The surface this nanobody covered was formed mainly by two stretches of strand and their neighbouring loops and helices. It belonged to a gamma-butyrobetaine hydroxylase-like N-terminal domain-containing protein from Planctomycetota.

The target sequence: MSASPIDIRALRDESRFEFVWPGGETTTLPFRFLRGRCPCANCVSENTGERLVGPEDVPADIAPVSLDTAGNYALKIGWSDNHDTGLFTWTYLKQLAHEHSQNQ

The starting nanobody: QVQLVESGGGLVQTGGSLRLSCAASGRTSSIHLIGWFRQAPGKEREFVSSILWSRRISFYANSVKGRFTISRDNAKNTVYLQMNSLKAEDTAVYYCAALLDSSANIYNDGKYDYWGQGTQVTVSS

In the starting design, CDR2 lay along the target's D7 to A10, while CDR1 and CDR3 met its V65 to D68. Numbering runs sequentially along each chain, without an antibody scheme. All structures and outcomes here were computed, and none was tested experimentally. Each variant was compared with the reference, the best design up to that point.

## Variant 1: S103R

With S103R in place, the binder was predicted to match the reference. This CDR3 position only grazed the target's S66, as serine or arginine, so the added length and charge apparently found little use. The edit was not kept.

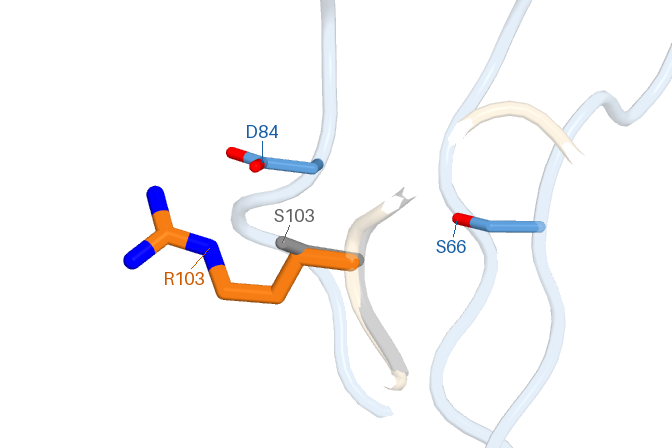
S103R near the target's S66 and D84, with the old side chain gray, the new one orange and target residues blue. Dashes in these pictures mark polar contacts in a single prediction; the text follows the consensus of the predictions, so the two can differ.

## Variant 2: S58A

The model said S58A left the interface about as strong as before. This CDR2 residue paired with the target's I8 and A10 through backbone hydrogen bonds, which alanine made too. The hydroxyl seemed dispensable here, and the reference stood.

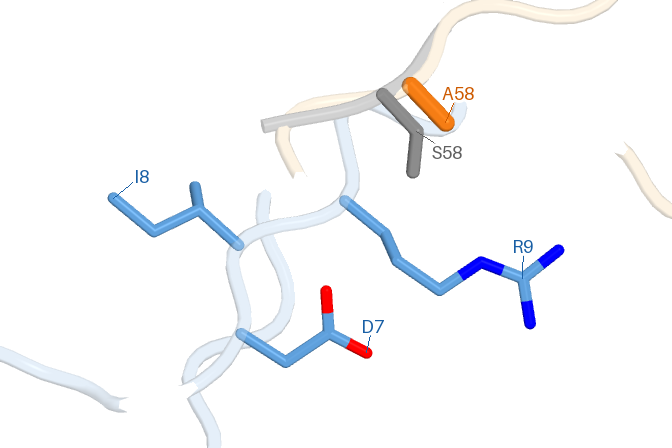
S58A beside the target's D7, I8 and R9.

## Variant 3: H32F

Edited by H32F, the binder was expected to bind far less strongly. In CDR1, histidine had hydrogen-bonded to the backbone of the target's L67 and rested against D68. Phenylalanine offers a ring but no hydrogen-bonding group, which may explain why no reliable pose emerged. Histidine stayed.

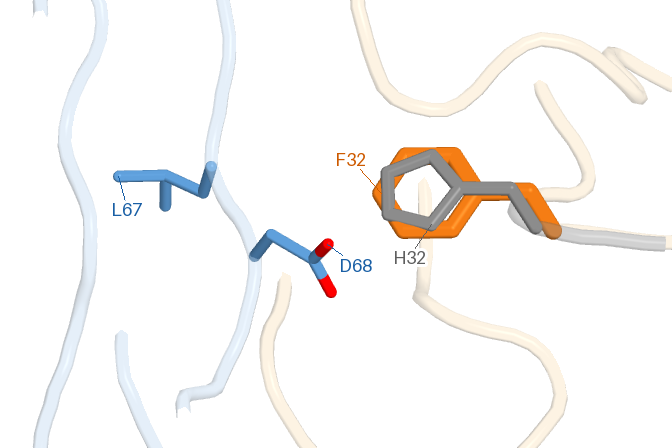
H32F with the target's L67 and D68.

## Variant 4: S103G

With S103G in place, the modelled binder kept level with the reference. Glycine brushed the target's S66 just as serine had. Since neither enlarging nor removing the side chain mattered much, it probably contributed little. The reference was unchanged.

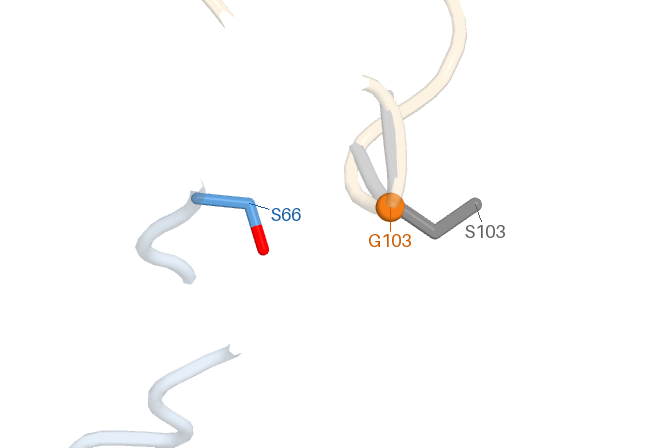
S103G near the target's S66.

## Variant 5: R55T and R56K

The model said R55T and R56K together weakened the interface. At CDR2 position 55, threonine still touched the target's T69 but lost the hydrogen bond to S4. Lysine at 56 held no steady contact, giving up arginine's salt bridge to the target's D7 and backbone bond to I8. The binder's S58 and F59 also lost hold of the target's A10, suggesting the loop had shifted. Neither edit could be blamed alone, and both were dropped.

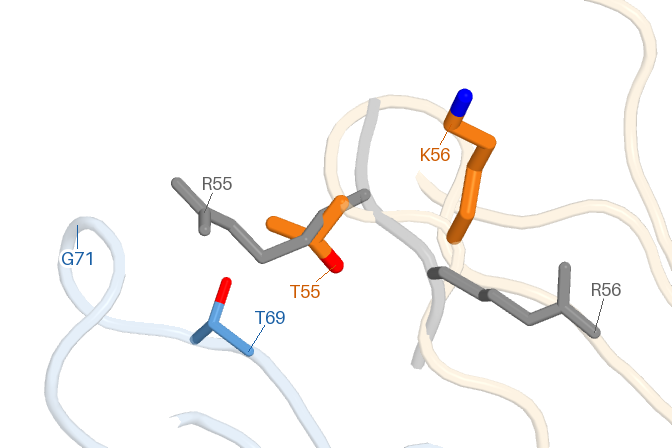
R55T and R56K near the target's T69 and G71, with the old binder laid onto the new pose.

## Variant 6: H32L

Edited by H32L, the binder was predicted to bind much more weakly, and it found no dependable placement. Leucine's side chain cannot replace histidine's hydrogen bond to the target's L67, and is probably a poor neighbour for the charged D68. It was discarded.

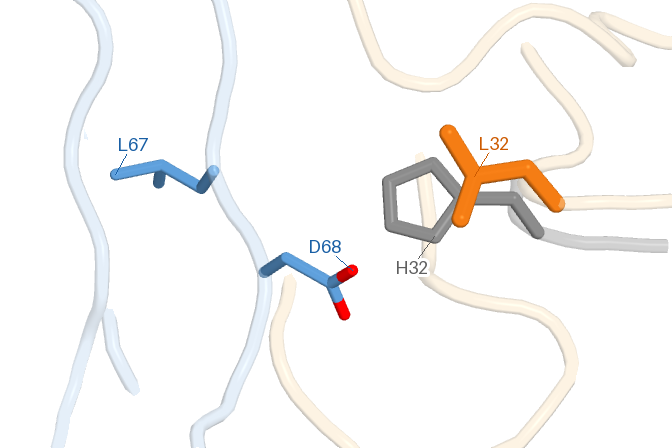
H32L with the target's L67 and D68.

## Variant 7: H32W

With H32W in place, the prediction fell far below the reference, again without a trustworthy pose. Tryptophan can donate a hydrogen bond, but from a much larger ring. The spot beside the target's L67 and D68 seemed to require histidine's size and geometry as well as its polarity, so histidine remained.

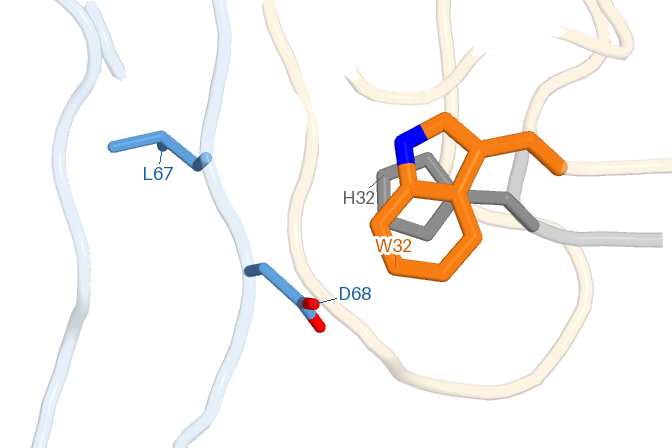
H32W with the target's L67 and D68.

## Variant 8: S58T and I106V

The model said S58T and I106V greatly strengthened the interface. Threonine preserved the backbone pairing with the target's I8 and A10. In CDR3, valine kept isoleucine's backbone bond to the target's V65 and now also nestled against that residue, perhaps because a shorter side chain fitted more closely. This comparison could not divide the credit, and the pair became the reference.

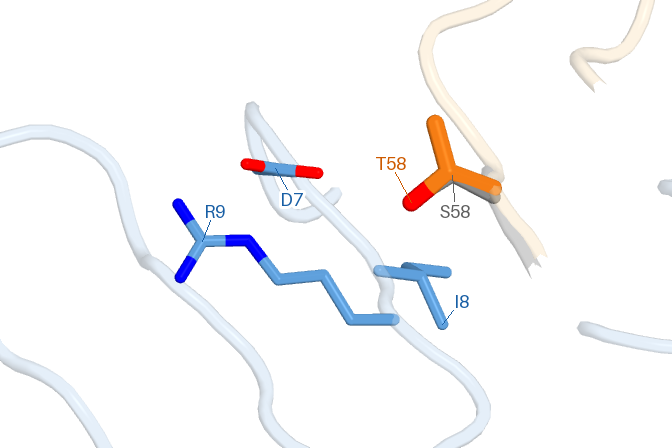
S58T beside the target's D7, I8 and R9.

## Variant 9: R56N

Edited by R56N, the binder was expected to bind about as strongly. Asparagine replaced the salt bridge to the target's D7 with a hydrogen bond and retained the backbone bond to I8. Positive charge therefore looked optional, though arginine stayed.

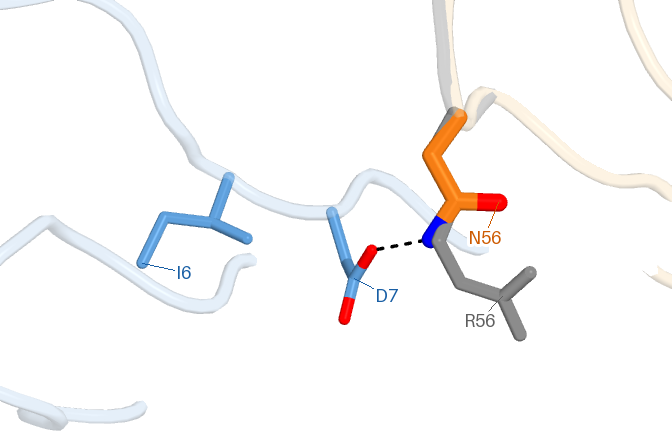
R56N beside the target's I6 and D7.

## Variant 10: I57Y

With I57Y in place, the binder was predicted to outbind the reference. In CDR2, isoleucine had touched the target's I8 and L67. Tyrosine gave up L67 but reached across D7, I8, L75 and W90. Its broad ring plausibly covered more of this largely hydrophobic patch, and the edit was carried forward.

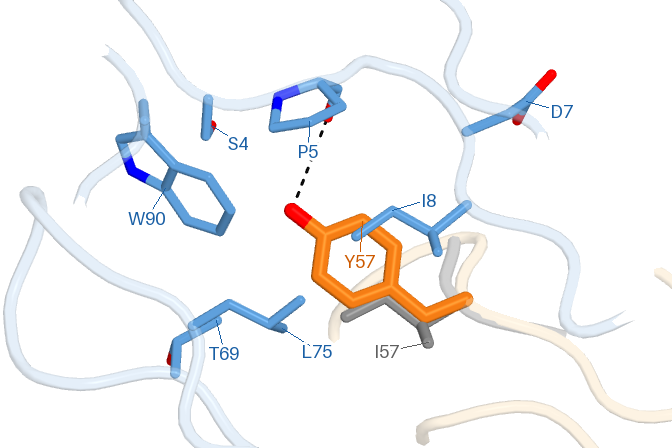
I57Y among the target's S4, P5, D7, I8, T69, L75 and W90.

## Variant 11: H32M and S102H

The model said H32M and S102H severely weakened the interface, leaving no credible pose. Both original residues had leaned on the target's D68, with H32 hydrogen-bonding to the L67 backbone and CDR3's S102 to D68 itself. Losing histidine might have sufficed, given the earlier replacements, so the effect of S102H remained unknown. Neither edit was kept.

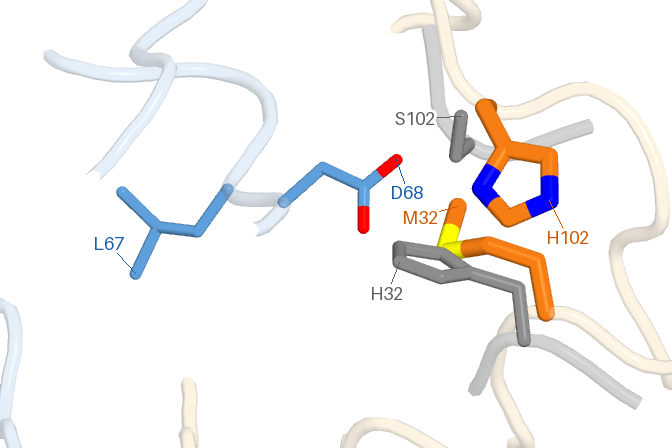
H32M and S102H with the target's L67 and D68.

## Variant 12: R56Q

Edited by R56Q, the binder was predicted to hold on just as well. Glutamine lost the salt bridge but still lay against the target's D7 and kept the backbone bond to I8. As with asparagine, that pairing seemed to matter more than charge. The reference stood.

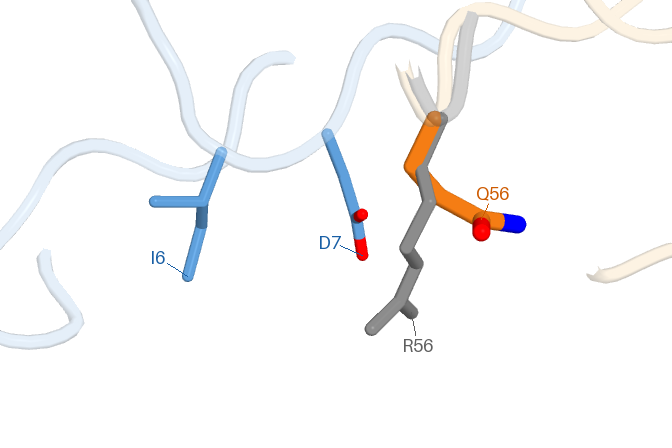
R56Q beside the target's I6 and D7.

## Variant 13: T58S

With T58S in place, the modelled binder outperformed the reference. Serine made the same hydrogen bonds to the target's I8 and A10, but its neighbours gained. The binder's F59 reached the target's P64, and framework residue Y60 met R9 and formed a backbone bond with A10, although framework bonds to the target's D13 and E14 were lost. Removing the methyl may have let the strands settle together. This became the reference, and it pointed to I106V as the likely source of the earlier paired gain.

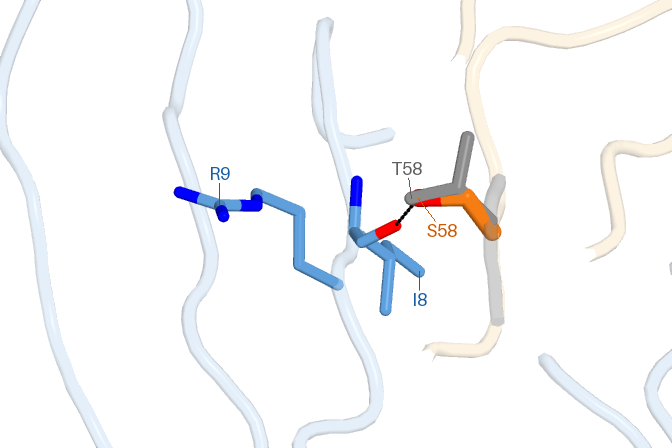
T58S beside the target's I8 and R9.

## Variant 14: Y57F

The model said Y57F weakened the interface. Phenylalanine still covered the target's I8, L75 and W90 and picked up T69, but lost the D7 contact and the hydrogen bond tyrosine made to the P5 backbone in the reference. The hydroxyl apparently helped anchor the ring, so tyrosine stayed.

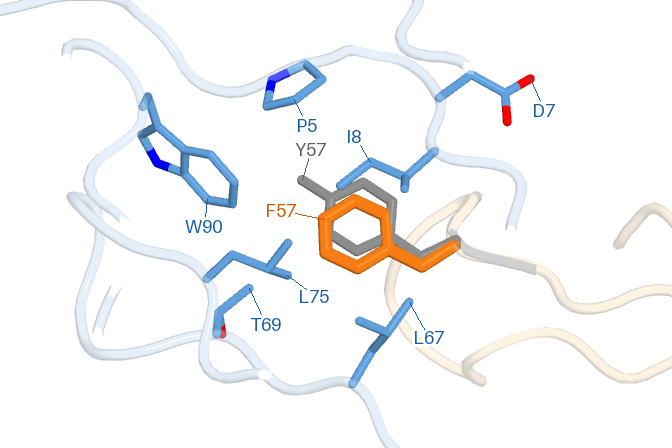
Y57F among the target's P5, D7, I8, L67, T69, L75 and W90.

## Variant 15: S58D

Edited by S58D, the binder was expected to bind far less strongly. Aspartate kept the backbone pairing and even gained a salt bridge to the target's R9. However, serine's additional bond to I8 disappeared, the binder's F59 left the target's P64, and its Y60 lost L11 and a backbone bond to R12. A carboxylate here may have unsettled the adjoining strand, and the edit was dropped.

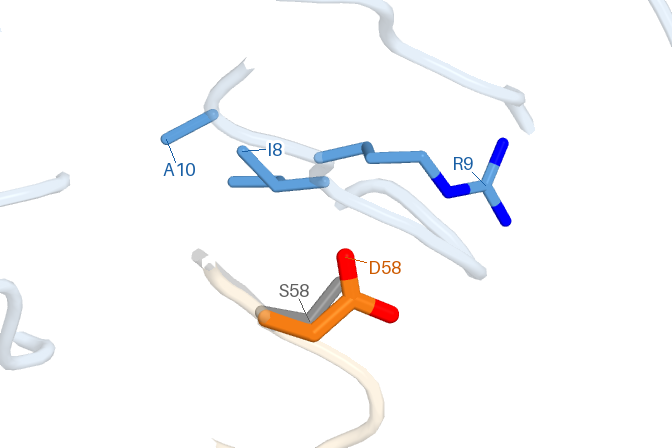
S58D beside the target's I8, R9 and A10.

## Variant 16: Y57I

With Y57I in place, the binder was predicted to underperform the reference. Isoleucine returned to the target's I8 and L67, surrendering D7, L75, W90 and the bond to P5. Tyrosine's advantage thus held with serine at 58 too, and it was retained.

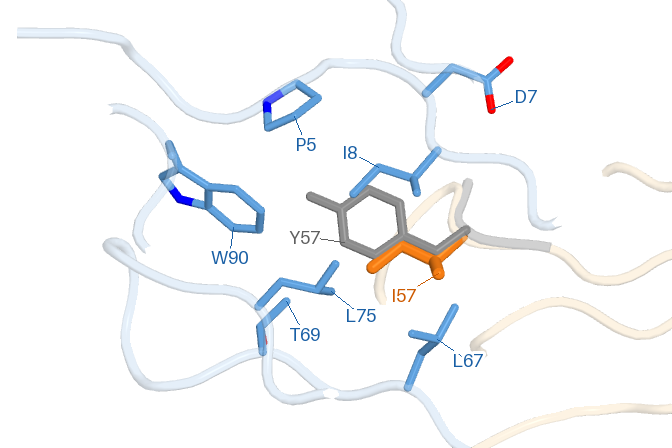
Y57I among the target's P5, D7, I8, L67, T69, L75 and W90.

## What this target wanted

The best design was variant 13, carrying I57Y and I106V. It had a confidently modelled interface and was predicted to bind far better than the start.

Its sequence: QVQLVESGGGLVQTGGSLRLSCAASGRTSSIHLIGWFRQAPGKEREFVSSILWSRRYSFYANSVKGRFTISRDNAKNTVYLQMNSLKAEDTAVYYCAALLDSSANVYNDGKYDYWGQGTQVTVSS

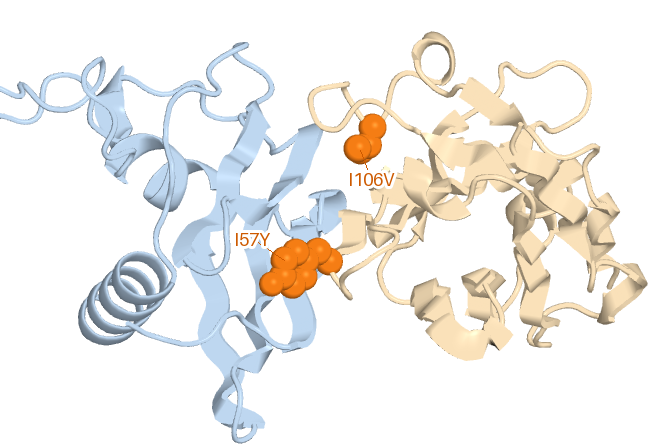
The final complex, with the target pale blue, the binder pale orange and side chains changed from the start as orange spheres.

The predictions favored backbone pairing along both target stretches: binder positions 56, 58 and 60 with I8, A10 and R12, and position 106, apparently best as valine, with V65. They favored tyrosine at 57, its ring on the target's I8, L75 and W90 and its hydroxyl toward P5, and histidine at 32 against the target's L67 and D68. The binder's F59, S102 and Y107 also made contacts, but were never varied alone.

Position 58 preferred a small, neutral side chain, with serine ahead of threonine and level with alanine. Position 56 tolerated neutral amides, and 103 accepted both arginine and glycine. The predictions argued against hydrophobic or bulky replacements at 32, phenylalanine or isoleucine at 57, the R55T and R56K pair, and aspartate at 58, even with the salt bridge it offered.